The target is a helix-turn-helix domain-containing protein from Gammaproteobacteria.

Target sequence: MWLSPVRARWLGYLYHAHASGLTLSEYAARQDVSLAELMDWERRLREAGIAVPERHRPARFVAVEVVA

Starting antibody Fv, numbered sequentially along each chain: VH: EVQLVESGGGLVQPGGSLKLSCAASGFTFSEYPMNWVRQAPGKGLEWVARIYSKAFNYDTYYADSVKDRFTISRDDSKNTAYLQMNNLKTEDTAVYYCARFSSGPSTGGHYWGQGTLVTVSS VL: QTVVTQEPSLTVSPGGTVTLTCGSSTGDITYGKNVNWVQQKPGQAPRGLIGSTESRFSGTPARFSGSLLGGKAALTLSGVQPEDEAEYYCLLKDLWSNVFGGGTKLTVL

Predicted starting complex, target first:
């Protein structure tokens, strides 16, 4: 329930990335934020039971789907 | 050790052209966006241009004050960024810095060169 | 066109505490709009102090702290030293936009 200041900060970056429509990789590059740290905090927040936004997928990745 | 070294500054007349270089060392240059920032005498810092890495198709962005006159480029094989400045105006007189911006706490910070002076005067 | 506003000048006594602010014409600064703080001493190249709004870079003294305060980014110096006399710029980074504030000249008297 409680968000520490550091958790609130990284959750804010994750929601901003989601709202921007960019993948985490694109967001990190444009905002000069470490992708590794952003992904690490995404994992840590999930492990703490805090809801994090879904990532946007790269557009080119969608073309590879297995259809039965 | 990260180092950025600007060169190519000098005296040029209004309407002239000049090309600046920024030689980078101490990091994997090809993986990072690069920026030019200028500072007119007695004035504050002004961001000028940014170029992204190959992974982002070398996308470029410019301040409105220099758009269509300045072109940022890079040569990853030479670890060098460039700023081509055309149709120079007296208000372009400044020290020009190249910089690698960094926002993460574990990334070691911003890196700035020592700057190169461009003087646009008749 | 985004305008980033800082106090033009502030004065503080040695050992005192001062807070510099950074505001955006486009609205409140949130964590996603990433702020960097840059120090520049006379005749020197700029030096990064704070990234990600609140995180000190390596080599930044602990007396410097960054925060969000009332919709602005803030740089607080606690226990100010004479060598902190400098200009301080905030850089507001919002995806494709990179805008410096006008800078704050900090005088230590």
């Amino acid at each position: 329930m409680w968000l520490s200041p550091v958790r609130a900060r990284w959750l804010g970056y994750l929601y901003h990335a989601h709202a921007s429509g960019l993948t985490l990789s694109e967001y990190a590059a444009r905002q000069d934020v470490s992708l590794a740290e952003l992904m690490d905090w995404e994992r840590r927040l999930r492990e703490a039971g805090i809801a994090v936004p879904e990532r946007h997928r790269p557009a080119r990745f969608v073309a590879v789907e297995v259809v039965a | 050790e990260v180092q950025l070294v600007e060169s190519g500054g000098g005296l040029v007349q209004p309407g002239g052209s000049l090309k600046l270089s920024c030689a980078a060392s101490g990091f994997t240059f090809s993986e990072y966006p690069m920026n030019w920032v200028r500072q007119a005498p007695g004035k504050g810092l002004e961001w000028v241009a940014r170029i992204y890495s190959k992974a982002f198709n070398y996308d470029t962005y410019y301040a409105d004050s220099v758009k269509d006159r300045f072109t940022i480029s890079r040569d990853d094989s030479k670890n060098t960024a460039y700023l081509q400045m055309n149709n120079l105006k007296t208000e372009d007189t400044a020290v020009y810095y190249c910089a690698r911006f960094s926002s993460g706490p574990s990334t070691g910070g911003h890196y700035w060169g020592q700057g190169t002076l461009v003087t646009v005067s008749s | 066109q985004t305008v980033v506003t800082q106090e033009p000048s502030l004065t503080v006594s040695p050992g005192g505490t001062v807070t510099l602010t950074c505001g955006s014409s486009t609205g409140d600064i949130t964590y996603g709009k990433n702020v960097n703080w840059v120090q520049q001493k006379p005749g020197q190249a700029p030096r990064g102090l704070i990234g990600s709004t609140e995180s000190r870079f390596s080599g930044t003294p602990a007396r410097f702290s960054g925060s969000l305060l009332g919709g602005k980014a803030a740089l607080t110096l606690s226990g100010v030293q004479p060598e902190d006399e400098a200009e301080y710029y905030c850089l507001l980074k919002d995806l494709w936009s990179n805008v410096f504030g006008g800078g704050t000249k900090l005088t230590v008297l």

All structures and binding effects here are computed predictions, not measurements.

## Step 1: VH 101 and 107, VL 34

Combining VH Phe101 to Gly, VH Thr107 to Asn and VL Asn34 to Pro impairs modelled binding. Originally, VL Asn34 hydrogen-bonds to the backbone of target Gln31, while the two CDR-H3 residues graze target Asp32 and Ser34. The variant cannot be placed reliably, and no single mutation can be blamed.

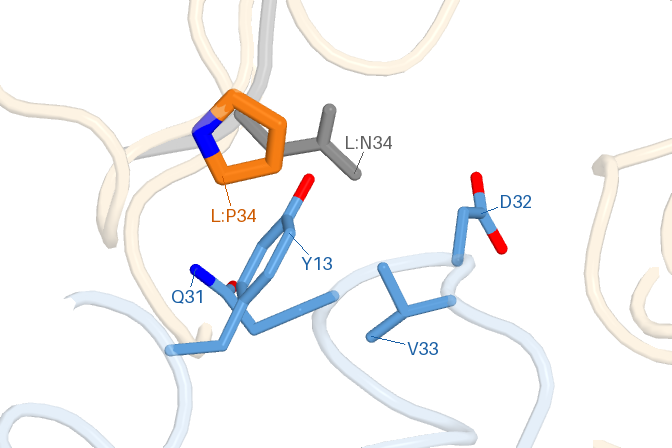
VL Asn34 to Pro (old side chain gray, new orange), with target Tyr13, Gln31, Asp32 and Val33 in blue. Each close-up shows one of several predicted models, with close polar atoms joined by dashes; the text counts only contacts that most of the models share.

## Step 2: VH 107

The VH Thr107 to Ser change is predicted to be roughly neutral for binding. Both small hydroxyl side chains only brush target Ser34, suggesting that threonine's methyl adds little. The start remains the running best.

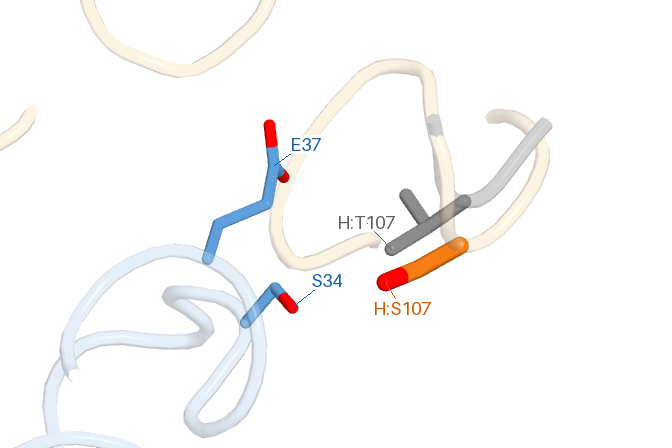
VH Thr107 to Ser, with target Ser34 and Glu37.

## Step 3: VH 103

With VH Ser103 to Arg, predicted affinity rises, and the mutation is kept. This CDR-H3 position trades hydrogen bonds to the backbone of target Gln31 and Asp32 for a main-chain bond with target Ser34. Arginine forms no salt bridge, and the contacts do not explain the gain.

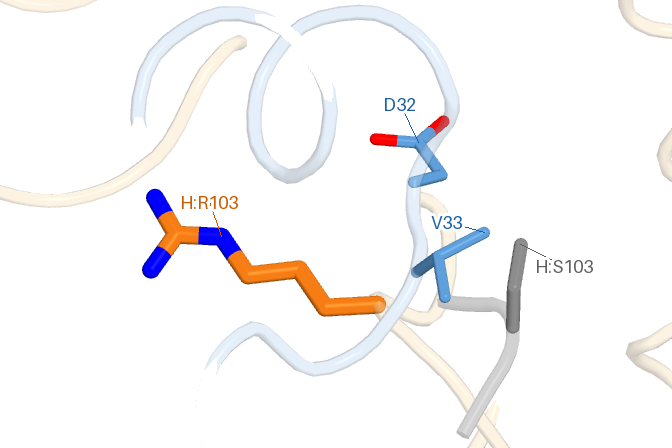
VH Ser103 to Arg, with target Asp32 and Val33 and the old binder overlaid on the new pose.

## Step 4: VH 103 and 107, VL 54

Prediction places VH Arg103 to Ser, VH Thr107 to Tyr and VL Glu54 to Asp together above the running best, and all are carried forward. The restored serine again bonds to the backbone of target Gln31 and Asp32. VH Tyr107 lies against target Asp32 and Val33, where its ring may cover surface that threonine cannot reach.

The shorter VL Asp54 keeps the salt bridge to target Arg9 but no longer rests against it, and VL Asn34 gains a hydrogen bond to target Tyr13. The individual contributions cannot be separated.

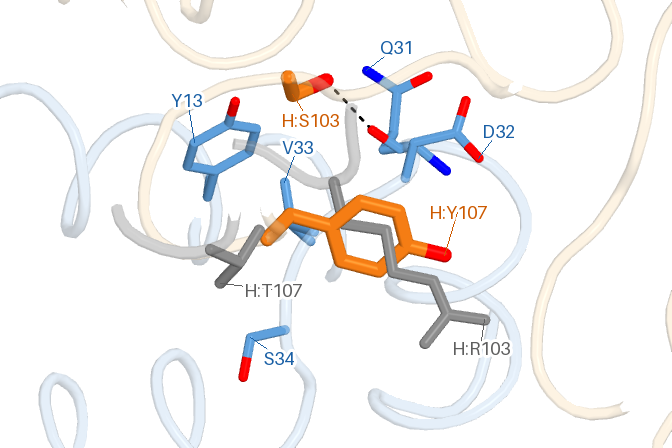
VH Arg103 to Ser and Thr107 to Tyr, with target Gln31, Asp32 and Val33 and the old binder overlaid on the new pose.

## Step 5: VH 50 and 52, VL 95

A variant with VH Arg50 to His, VH Tyr52 to Ile and VL Leu95 to Tyr greatly underperforms the running best in predicted binding. Beforehand, VH Arg50 forms a salt bridge with target Asp32, VH Tyr52 covers target Ala29 and Arg30, and VL Leu95 nestles among target His16, Ser20, Tyr27 and Gln31. No dependable pose emerges afterwards, so the cause is unclear.

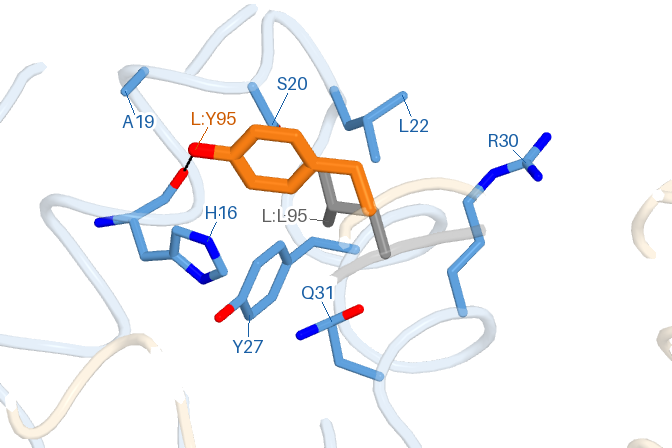
VL Leu95 to Tyr, with target His16, Ser20, Tyr27 and Gln31.

## Step 6: VH 52 and 103, VL 31

Compared with the running best, the binder carrying VH Tyr52 to Gln, VH Ser103 to Phe and VL Tyr31 to Asp shows a large loss of predicted affinity. The pose changes: VH Gln52 bonds to the backbone of target Gln31, and VH Phe103 meets target Ala29. VL Asp31 loses tyrosine's contact with target Ala8 and Arg9. Any of these mutations could contribute.

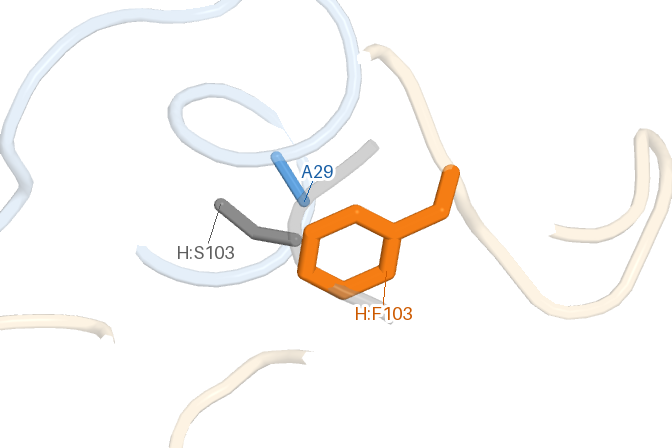
VH Ser103 to Phe, with target Ala29 and the old binder overlaid on the new pose.

## Step 7: VL 32

Modelling VL Gly32 to Glu gives impaired binding. The backbone of this CDR-L1 glycine hydrogen-bonds to target His16 and Gln31, whereas glutamate lands on target Leu35 and Ala36 in another pose. The original close approach probably leaves no room for a long side chain.

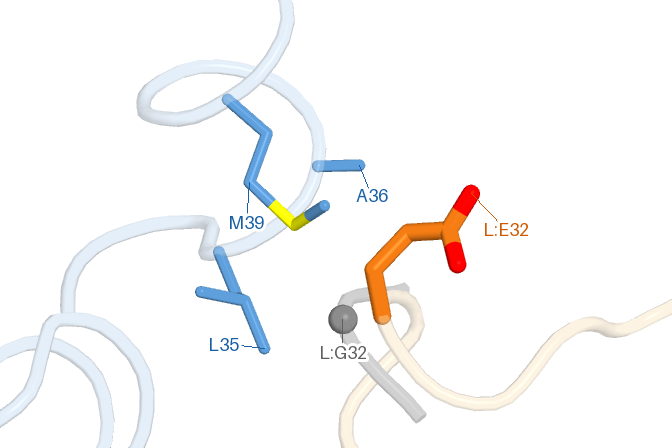
VL Gly32 to Glu, with target Leu35, Ala36 and Met39 and the old binder overlaid on the new pose.

## Step 8: VH 56 and 106, VL 55

Changing VH Phe56 to Ile, VH Ser106 to Asp and VL Ser55 to Ile is predicted to hurt binding badly. VH Phe56 spans target Ser25, Glu26 and Ala29 along a helix, while isoleucine touches target Ala29 and Arg30. VH Asp106 replaces a hydrogen bond to target Glu37 with a nearby negative charge, and VL Ile55 makes fuller contact with target Arg9. Charge repulsion is a plausible cause, though it is not isolated.

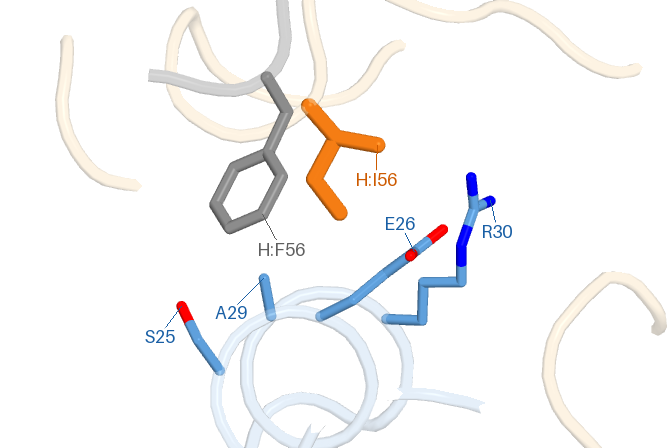
VH Phe56 to Ile, with target Ser25, Glu26, Ala29 and Arg30.

## Step 9: VL 31

With VL Tyr31 to Arg, computed affinity falls. Tyrosine rests against target Ala8 and Arg9, but arginine only skims target Leu35 in an altered pose. As with aspartate in step 6, a charged side chain seems a poor substitute for the ring.

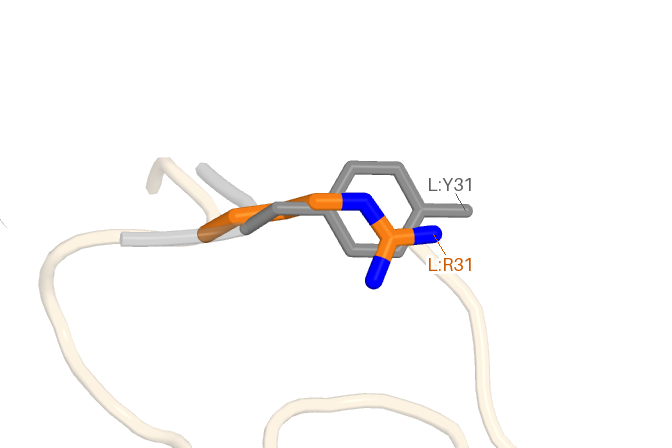
VL Tyr31 to Arg, with the old binder overlaid on the new pose and no target residue near enough to draw.

## Step 10: VH 101

Prediction puts VH Phe101 to Asp far below the running best. A faint contact with target Asp32 becomes a close approach of two negative charges. Repulsion may explain why VH Arg50 also loses its bond to the backbone of target Ala29, and VH Phe56 leaves target Ser25 and Glu26.

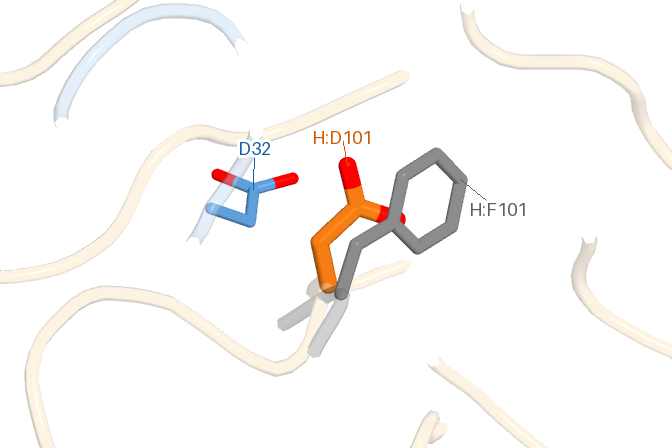
VH Phe101 to Asp, with target Asp32.

## Step 11: VL 95

Alone, VL Leu95 to Tyr falls far short of the running best in modelled binding. Tyrosine retains contact with target His16 and Ser20 and the backbone bond to target Gln31, but no longer fits against target Tyr27 and Gln31. VL Ser52 also loses packing with target Arg9 and Tyr13. The ring may be too bulky for this niche.

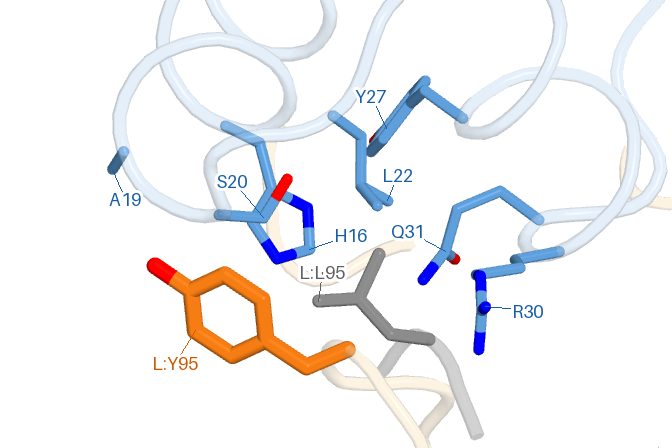
VL Leu95 to Tyr, with target His16, Ser20, Tyr27 and Gln31.

## Step 12: VL 96

Compared with the running best, the binder carrying VL Trp96 to Ile gains predicted affinity, and the mutation is kept. Tryptophan touches target Leu22 and Arg30, isoleucine only the latter. Elsewhere, VH Phe101 settles against target Asp32, while VL Leu95 loses packing with target Gln31. The smaller side chain may let the interface seat better, though the contacts give no clear reason.

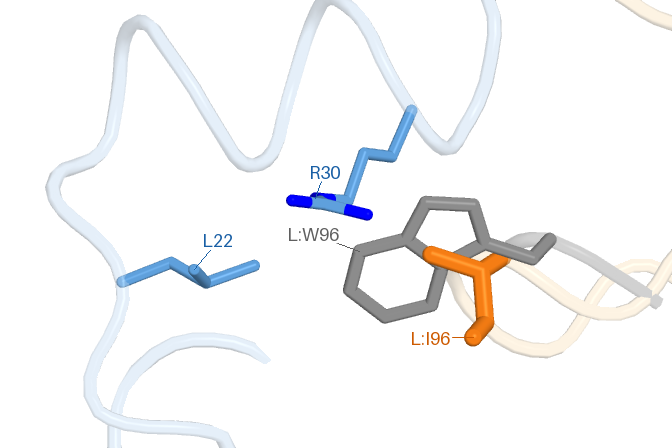
VL Trp96 to Ile, with target Leu22 and Arg30.

## Step 13: VH 57

Modelling VH Asn57 to Ile gives severely impaired binding. This CDR-H2 asparagine has no consistent target contact, and the variant has no reliable pose, so contacts cannot explain the loss.

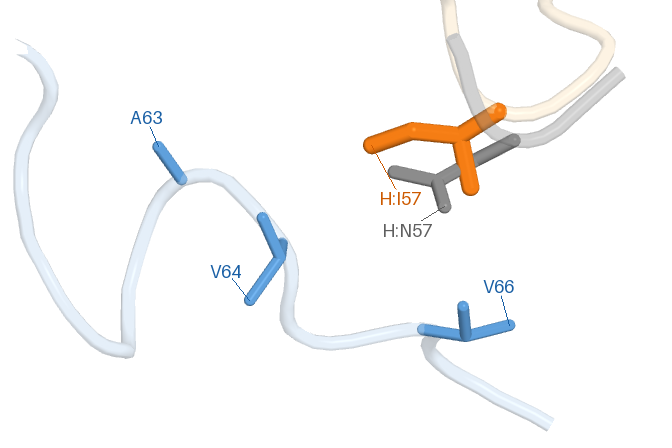
VH Asn57 to Ile overlaid on the earlier pose, with target Ala63, Val64 and Val66.

## Step 14: VH 57 again

The VH Asn57 to Leu change is predicted to hurt binding greatly. Again, the complex cannot be modelled with confidence. Two hydrophobic replacements faring alike suggest that asparagine supports the loop's shape.

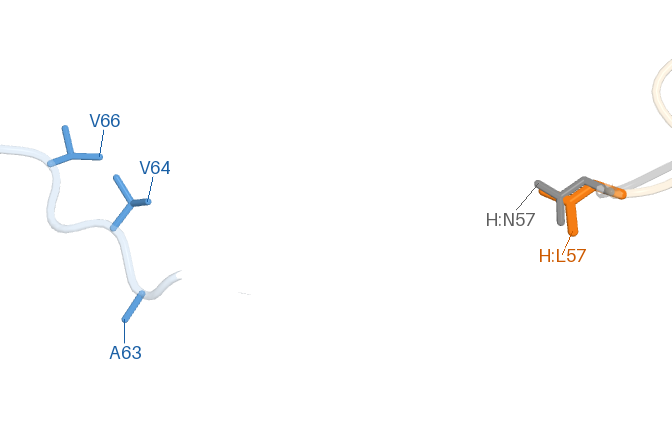
VH Asn57 to Leu, with target Ala63, Val64 and Val66.

## Step 15: VH 103, VL 94 and 95

With VH Ser103 to Asn, VL Asp94 to Leu and VL Leu95 to Ile, expected affinity falls sharply. VH Asn103 preserves serine's hydrogen bonds, but VL Leu94 loses aspartate's bond to target His16. VL Ile95 reaches more of the target, yet both it and VL Gly32 lose their backbone bonds to target Gln31. Added hydrophobic contact apparently cannot replace these bonds, though no mutation is isolated.

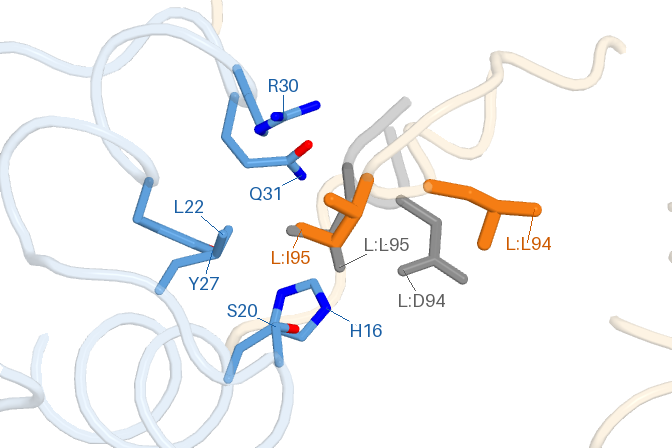
VL Asp94 to Leu and Leu95 to Ile, with target His16, Tyr27, Arg30 and Gln31.

## Step 16: VH 102

Prediction places VH Ser102 to Met below the running best. Serine hardly reaches target Asp32, whereas methionine presses against target Asp32 and Val33. Its bulk may displace CDR-H3, since VH Ser103 loses its bonds to the backbone of target Gln31 and Asp32.

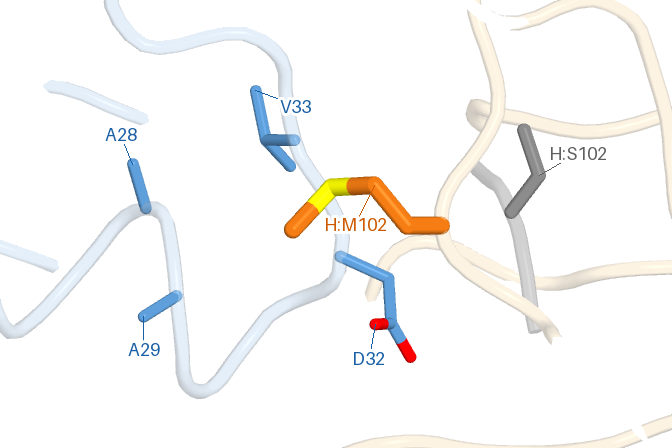
VH Ser102 to Met, with target Ala28, Ala29, Asp32 and Val33.

## The final design and what the target favors

The best design comes from step 12, with predicted binding far better than the start's. It carries VH Thr107 to Tyr, VL Glu54 to Asp and VL Trp96 to Ile.

Final sequence: VH: EVQLVESGGGLVQPGGSLKLSCAASGFTFSEYPMNWVRQAPGKGLEWVARIYSKAFNYDTYYADSVKDRFTISRDDSKNTAYLQMNNLKTEDTAVYYCARFSSGPSYGGHYWGQGTLVTVSS VL: QTVVTQEPSLTVSPGGTVTLTCGSSTGDITYGKNVNWVQQKPGQAPRGLIGSTDSRFSGTPARFSGSLLGGKAALTLSGVQPEDEAEYYCLLKDLISNVFGGGTKLTVL

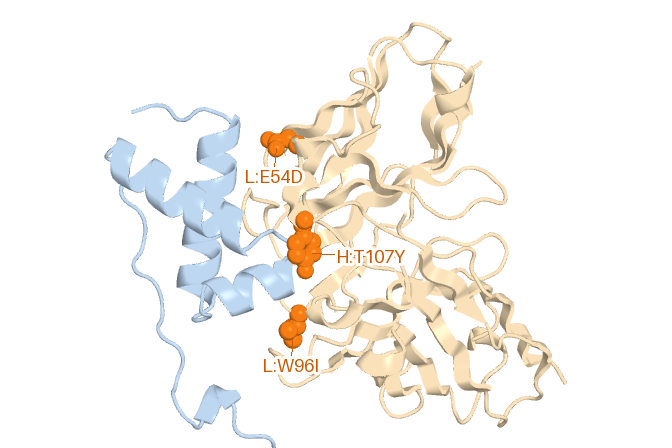
The final complex, with the target pale blue, the binder pale orange and side chains that differ from the start as orange spheres.

The predictions favor an interface centered on target Gln31 and Asp32. Positive VH Arg50 and VL Lys93 pair with that aspartate, while VL Gly32, VL Leu95 and VH Ser103 hydrogen-bond to the glutamine. Arginine at VH 103 is also favorable in the starting background. Further out, VL Asp54 meets target Arg9, VL Asp94 bonds to target His16, VL Asn34 and Ser52 to target Tyr13, and VH Ser106 to target Glu37.

Around these polar contacts, the favored design has aromatic rings at VH 52, 56, 101 and 107 and VL 31, with leucine at VL 95 and isoleucine at VL 96. The predictions argue against acids beside target Asp32 and possibly Glu37, charge at VL 31, added bulk at VL 32, VL 95 or VH 102, and aliphatic replacements for VH Asn57.